# Side-chain swaps in a minibinder for a hibiscus zinc-binding domain

The binder covers a largely helical surface, with adjoining loops, on a reverse transcriptase zinc-binding domain-containing protein from Hibiscus syriacus. Nonpolar side chains mingle there with arginines and lysines.

Target sequence: MVILDRLPTKDRLVRFGLAIDNVCGLCASSSESRDHLFVECCFAKEVWDIVLTSCGVCYTLTNWEDLFNWLIANLKDKSLRIRILRLAWTGMLYSVWEERNHRLFRRSSRSVDALVNSIKLVVRVKLSRYGKPRIDDVNRQLCLNWGLF

Starting 91-residue binder: QDARSEVAEAMADIIQRLERSGNPGLAEFLREEAREFLAERPSEDYMEELAAKIRRYEDSGSAKDLVEIASYMYDEAFGKFLQELELDLIQ

Structure prediction before any mutation:
Amino acid sequence: MVILDRLPTKDRLVRFGLAIDNVCGLCASSSESRDHLFVECCFAKEVWDIVLTSCGVCYTLTNWEDLFNWLIANLKDKSLRIRILRLAWTGMLYSVWEERNHRLFRRSSRSVDALVNSIKLVVRVKLSRYGKPRIDDVNRQLCLNWGLF
Amino acid sequence: QDARSEVAEAMADIIQRLERSGNPGLAEFLREEAREFLAERPSEDYMEELAAKIRRYEDSGSAKDLVEIASYMYDEAFGKFLQELELDLIQ
């Protein structure tokens, strides 16, 4: 994933010689690196935990990297749950990066719940292109959690 | 007058100053990001916004403003990457 290696994270910019504080603006607890921002950061992990819970997935402490590997191992699964997870995974990556930039550019912050709601909106819009899901007990709860009426 | 020309010229000046001040790694990083950004032919609104961020950095000399410039230039490439990755995940 060459593009992820190009991320202008604060730790990389400090290594290039930029005189900045490299503290993560999302959690204020560690330096901002690629792995911190997307795997270790407690703000990002809370967003991800809520998304997984909304899908009824049992991996409550699983990071996005473990979920990506699981999705790759299950590429032929056509269930609504997996389709939601695929879209939410990319949506979470962008939402975390967008919030990091939002805090830099606008000096204001959005809550975990705001990011989750944004991810759900994006997933809802994208899924509408594929028609309404069939109603059964599993899909009914997923539809309620994700606003897929 | 032309936001694209303003951005290209201002970034070249910043990069040259960084090379002269002993920051060739940062200079090369910014050169590549600016090249990628300009090659994507962003809209005039994006160009004007980047020009404004560069002028702020030129006024402040703040390293934080330079982080904002780098992050802004990268954002389009990241969005395109995620769109392509999403298509690969959807069958």
């Amino acid at each position: 994933m060459v593009i992820l290696d190009r991320l202008p994270t604060k730790d990389r910019l400090v290594r290039f010689g930029l005189a900045i504080d490299n503290v993560c603006g999302l959690c204020a607890s560690s330096s901002e690196s690629r792995d911190h921002l997307f795997v270790e950061c407690c703000f990002a992990k809370e967003v991800w935990d809520i998304v997984l819970t909304s899908c009824g997935v049992c991996y409550t402490l699983t990071n996005w990297e473990d979920l990506f590997n699981w999705l790759i191992a299950n590429l032929k699964d056509k269930s609504l749950r997996i389709r939601i997870l695929r879209l939410a995974w990319t949506g979470m990556l962008y939402s975390v990066w967008e919030e990091r930039n939002h805090r830099l550019f606008r000096r204001s912050s959005r809550s975990v719940d705001a990011l989750v709601n944004s991810i759900k909106l994006v997933v809802r819009v994208k899924l509408s292109r594929y028609g309404k899901p069939r109603i059964d007990d599993v899909n009914r709860q997923l539809c309620l959690n994700w606003g897929l009426f | 007058q032309d936001a694209r020309s303003e951005v290209a010229e201002a970034m070249a000046d910043i990069i040259q100053r960084l090379e002269r001040s002993g920051n060739p790694g940062l200079a090369e990083f910014l050169r590549e990001e600016a090249r990628e950004f300009l090659a994507e032919r962003p809209s005039e609104d994006y160009m004007e916004e980047l020009a404004a961020k560069i002028r702020r950095y030129e006024d402040s000399g703040s390293a934080k403003d330079l982080v904002e410039i780098a992050s802004y230039m990268y954002d389009e490439a990241f969005g395109k990457f995620l769109q392509e990755l999403e298509l690969d995940l959807i069958q």

All structures and outcomes here are computed from models of the interface, not measured. Each candidate is compared with the parent sequence, the best design so far, and its swaps carry forward only where stated.

## D75E and L85V

What follows from lengthening an acid and shortening a leucine in binder helix 4?

Result: Predicted binding is essentially unchanged. E75 keeps the hydrogen bond to target Y94 and trades the one to W97 for N101, but sits near the like-charged target E98. V85 only grazes target W89 and T90, which leucine rests against.

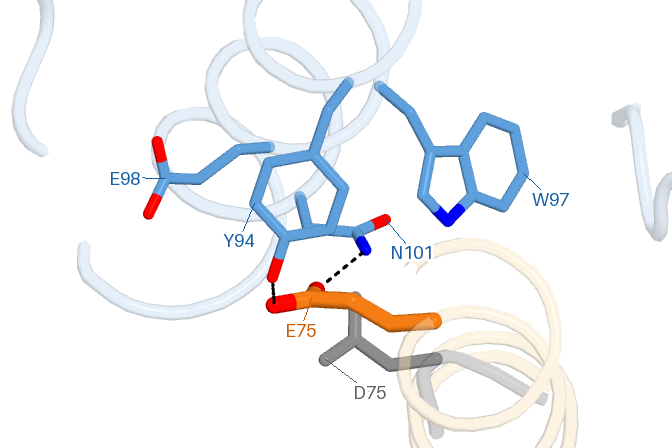
D75E near target Y94, W97, E98 and N101, with old side chains gray, new ones orange and target residues blue. Throughout, dashed lines are the polar contacts of just the one model drawn; the text counts only contacts that most of the models share.

## L89D and Q91Y

How do an acid and an aromatic ring fare at the binder's C-terminal end?

Result: The pair is predicted to be tolerated. D89 gives up leucine's packing on target R86 and W89 and its backbone hydrogen bond to R86. Position 91 stays peripheral, so this end appears to contribute little.

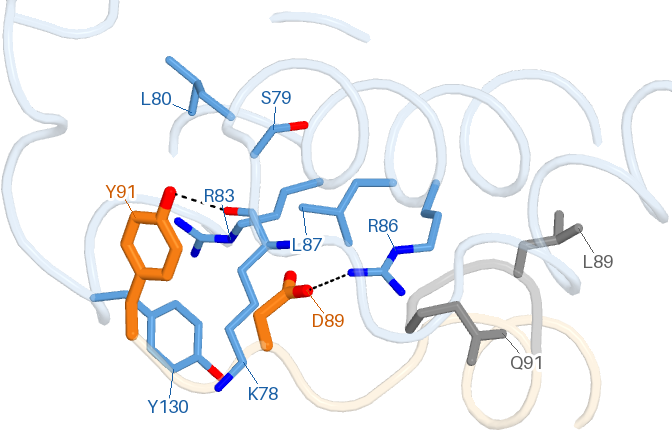
L89D and Q91Y near target R86, L87 and Y130, with the old binder laid onto the new pose.

## E33P and A77G

What happens with proline in helix 2 and glycine in helix 4?

Result: The candidate underperforms in silico. The E33 salt bridge to target R6 disappears, though binder E36 forms one instead, and G77 loses alanine's faint contact with target I3 and R6. Both new residues tend to destabilize helices, a plausible cause.

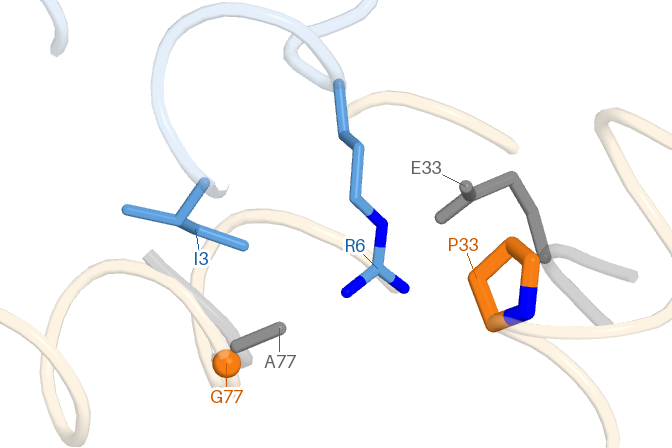
A77G and E33P beside target I3 and R6.

## E33W and A63Y

What do large rings at binder positions 33 and 63 do?

Result: Predicted affinity falls. W33 lies against target R6, whose salt bridge passes to binder E36, and Y63 meets target L18 as alanine does. Binder L26 and V67 lose contact with target F16 and I20 respectively, suggesting that the bulk disturbs nearby packing.

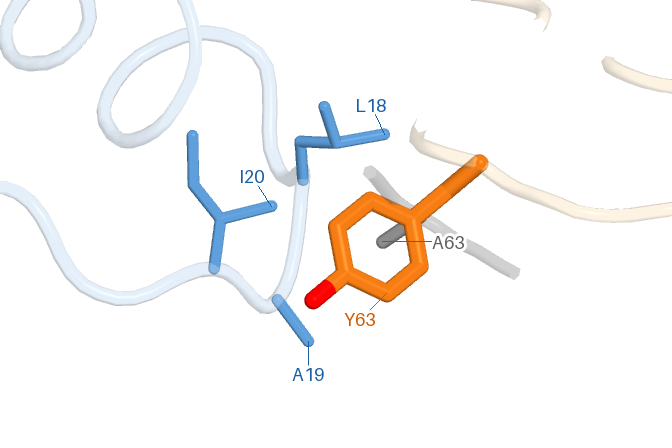
A63Y beside target L18, A19 and I20.

## F81P and L85Y

How does helix 4 respond to proline, with tyrosine a turn later?

Result: This candidate is predicted to bind much more weakly. F81 covers target M1, I3 and L4, whereas proline merely brushes I3 and may distort the helix. Y85 keeps target T90 but loses W89.

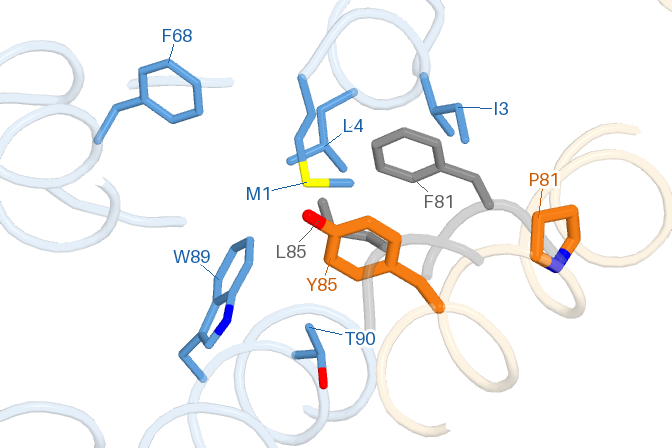
F81P and L85Y near target M1, I3, L4, W89 and T90.

## F29K and K53R

What comes of lysine in helix 2 and arginine in helix 3?

Result: The swaps are predicted to be severely damaging, and no reliable binding pose emerges. In the parent sequence, F29 sits against target P8, L13 and F16, while K53 hardly reaches target F105. Replacing the ring with a charge is the likelier cause, though it is not isolated.

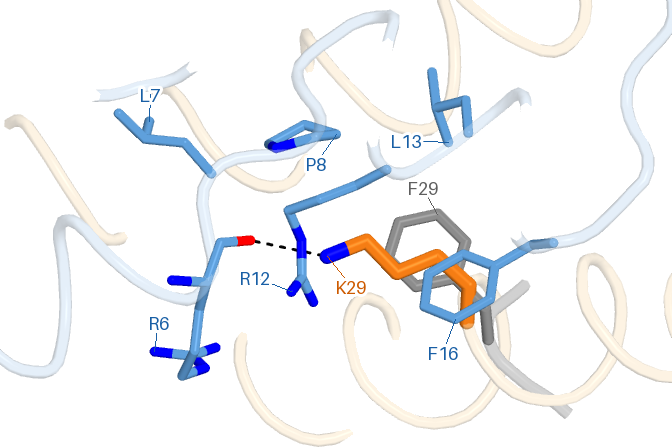
F29K near target R6, P8, R12, L13 and F16.

## E33N and F78A

What is the effect of an amide at binder position 33 and alanine at 78?

Result: Predicted binding is sharply reduced, and the model cannot place the binder with confidence. The swaps remove the acid that pairs with target R6 and the ring nestled among target L4, L93, Y94 and W97. Alanine probably leaves that hydrophobic site unfilled.

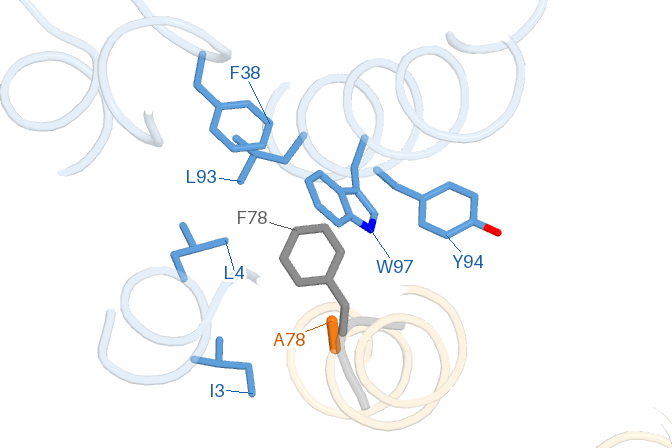
F78A among target I3, L4, L93, Y94 and W97.

## A63V and L66Q

How do a branched residue and a polar one fare early in helix 4?

Result: The candidate underperforms in silico by a wide margin. Both original residues touch target L18; V63 still does, but Q66 scarcely reaches it. An amide is a poor partner for leucine, and valine may crowd the site.

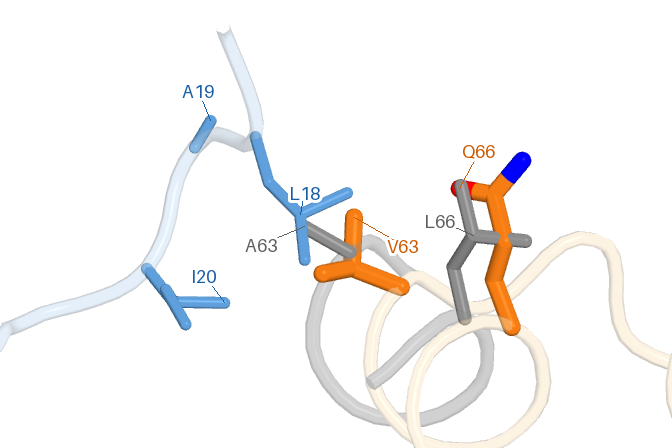
A63V and L66Q beside target L18, A19 and I20.

## F81V and L85I

What if binder positions 81 and 85 both become beta-branched?

Result: Predicted affinity holds about level. V81 keeps target I3 but releases M1 and L4, while I85 moves from target W89 and T90 to F68. Position 81 therefore seems able to manage without a ring.

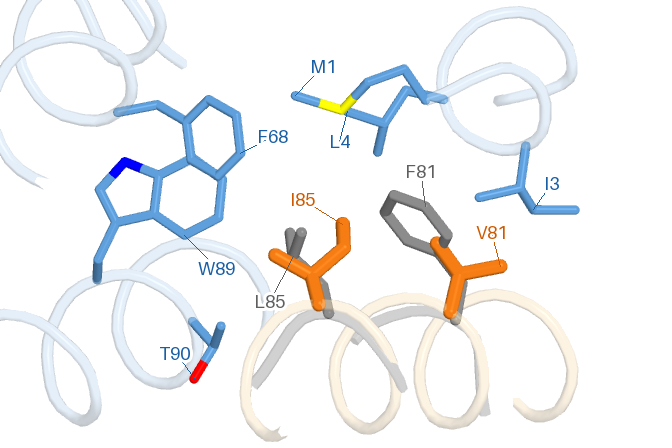
L85I and F81V near target M1, I3, L4, F68, W89 and T90.

## F29K and S71L

How does lysine at binder position 29 combine with leucine at 71?

Result: Predicted affinity falls steeply. K29 still touches target F16 and hydrogen-bonds to the R6 backbone, but loses P8 and L13 and lies near the positive R6 and R12. L71 adds target P8 while forfeiting serine's hydrogen bond to R100. F29K recurs in two large declines, which casts suspicion on it.

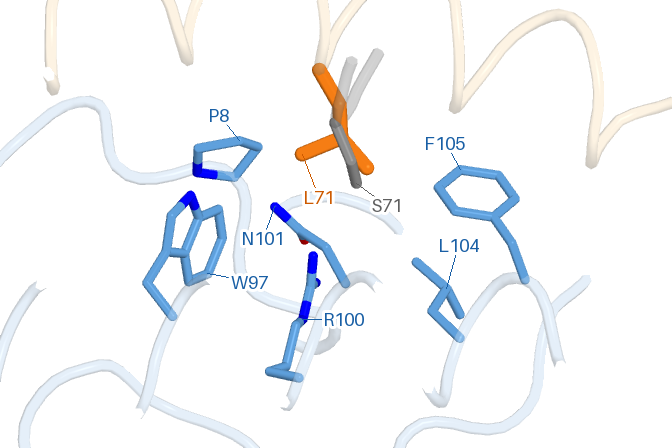
S71L among target P8, W97, R100 and F105.

## V67M and F81W

What do methionine and tryptophan do in helix 4?

Result: The candidate is predicted to bind far more tightly and becomes the parent sequence. V67 reaches target L13 and I20; the longer, flexible methionine also reaches K10, L104 and F105. W81 keeps target I3 and L4 but loses M1. Fuller packing at 67 is a plausible explanation, although neither swap is tested alone.

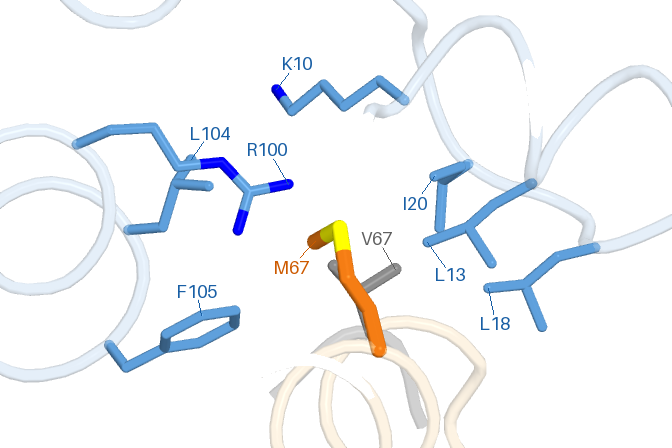
V67M among target K10, L13, I20, L104 and F105.

## L26Y and L87W

What happens when binder leucines in helices 2 and 4 turn aromatic?

Result: Predicted binding stays about the same. Y26 retains target F16 and L18, adding L13 and a backbone hydrogen bond with F16. W87 meets target Y130 just as leucine does. The added contacts bring no evident benefit.

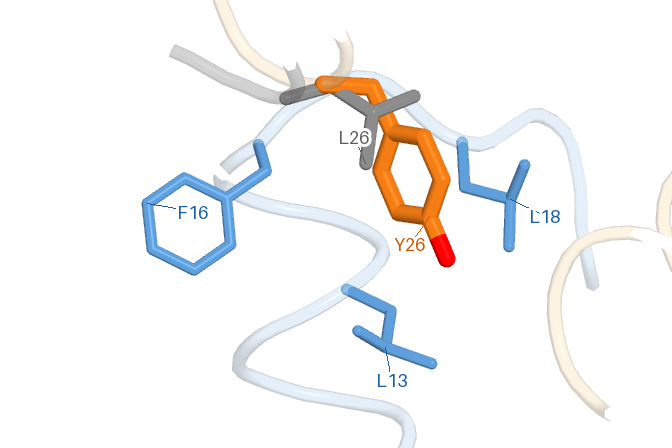
L26Y beside target L13, F16 and L18.

## E33N and A70V

How does asparagine at binder position 33 fare alongside valine at 70?

Result: These swaps are predicted to be tolerated. V70 settles against target P8, which alanine only skims. N33 lets go of target R6, and binder E36 takes over the salt bridge. E33 thus looks dispensable, pointing to F78A as the likelier problem in the earlier pairing.

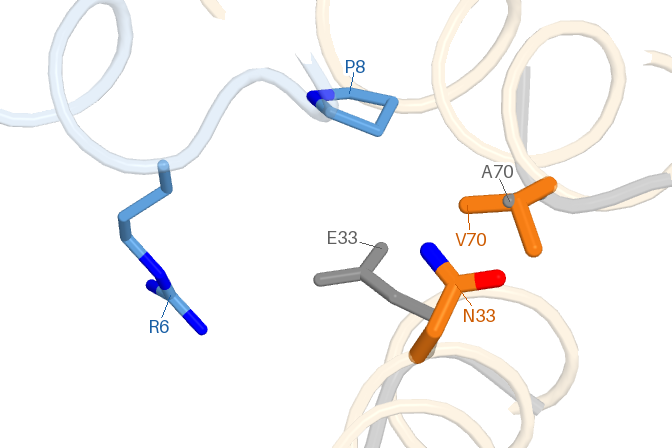
A70V and E33N beside target R6 and P8.

## F29E and D75L

What if binder position 29 gains an acid while 75 loses one?

Result: Predicted binding is reduced. E29 forms salt bridges with target R6 and R12 and keeps F16, but loses P8 and L13. L75 lies against target Y94, W97 and E98 without aspartate's hydrogen bonds. Even complementary charge may not replace the ring at 29, though L75 could share the cost.

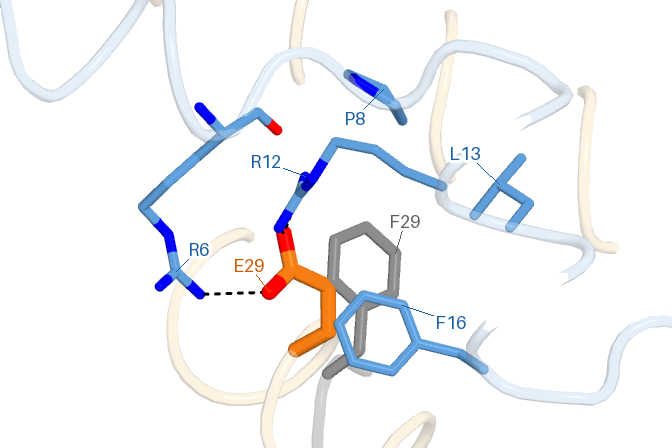
F29E near target R6, P8, R12, L13 and F16.

## E86N and L89S

What do small polar residues do late in helix 4?

Result: Predicted affinity barely moves. N86 loses the salt bridge to target K126 and the hydrogen bond to Y130, keeping the one to T90. S89 retains target R86 but releases L75 and W89. Again, this end seems forgiving.

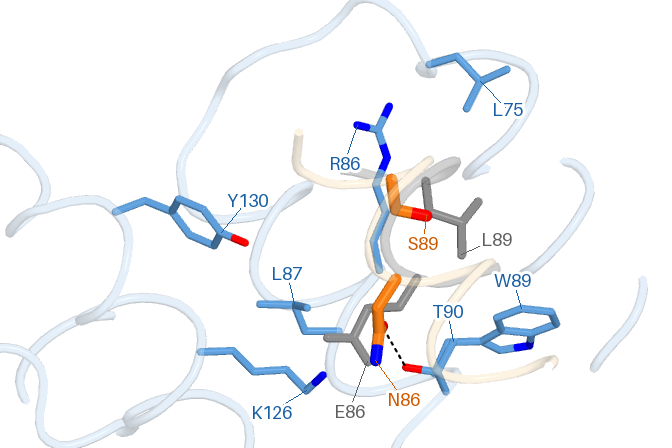
E86N and L89S near target R86, W89, T90, K126 and Y130.

## L82R and L85V

How do arginine and valine fare in place of neighboring helix 4 leucines?

Result: The candidate outperforms the parent sequence in silico and replaces it. Of leucine's target partners T90, L93 and Y94, R82 keeps only Y94. V85 keeps target T90 but loses W89, and binder D75 shifts a hydrogen bond from target Y94 to N101. These contacts do not explain the gain, and neither swap can be credited alone.

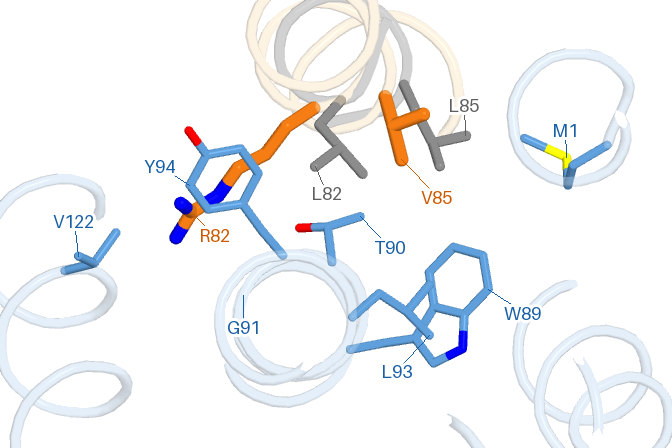
L82R and L85V near target W89, T90, L93 and Y94.

## The overall best design

The best design carries V67M, F81W, L82R and L85V. It is predicted to bind far more tightly than the starting binder, with a confidently modelled interface.

Final sequence: QDARSEVAEAMADIIQRLERSGNPGLAEFLREEAREFLAERPSEDYMEELAAKIRRYEDSGSAKDLMEIASYMYDEAFGKWRQEVELDLIQ

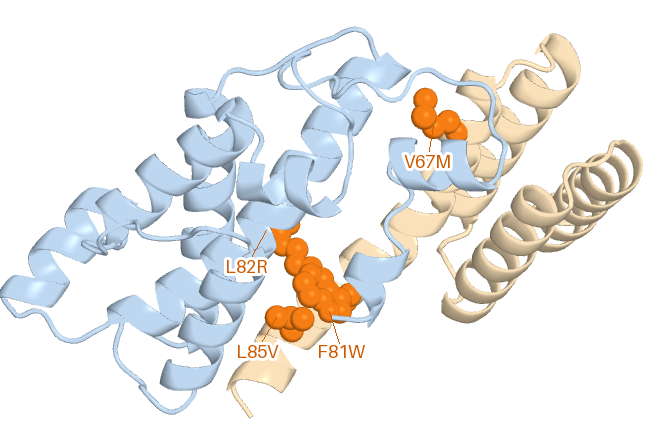
The final complex, with the target pale blue, the binder pale orange and side chains that differ from the start as orange spheres.

## What this target wants from a binder

The predictions favor hydrophobic packing from binder helices 2 and 4, although paired swaps make each assignment an inference. They favor F29 against target L13 and F16, F78 among target L4, L93, Y94 and W97, and a long nonpolar residue such as M67 spanning target L13, I20, L104 and F105. A small A63 and a nonpolar L66 suit target L18. Binder Y74, never varied, lies across target I3, R6, L7, P8 and W97.

Among polar positions, the best design keeps binder S71 hydrogen-bonded to target R100, and D75 to target W97 and N101. Further along the binder, the predictions favor W81 together with M67, and R82 together with V85. The salt bridges from binder E33 and E86 appear optional, as does leucine at 89.

The predictions argue against charge at binder position 29, alanine at 78, added bulk at 63, a polar residue at 66, and proline or glycine at the helical positions tried.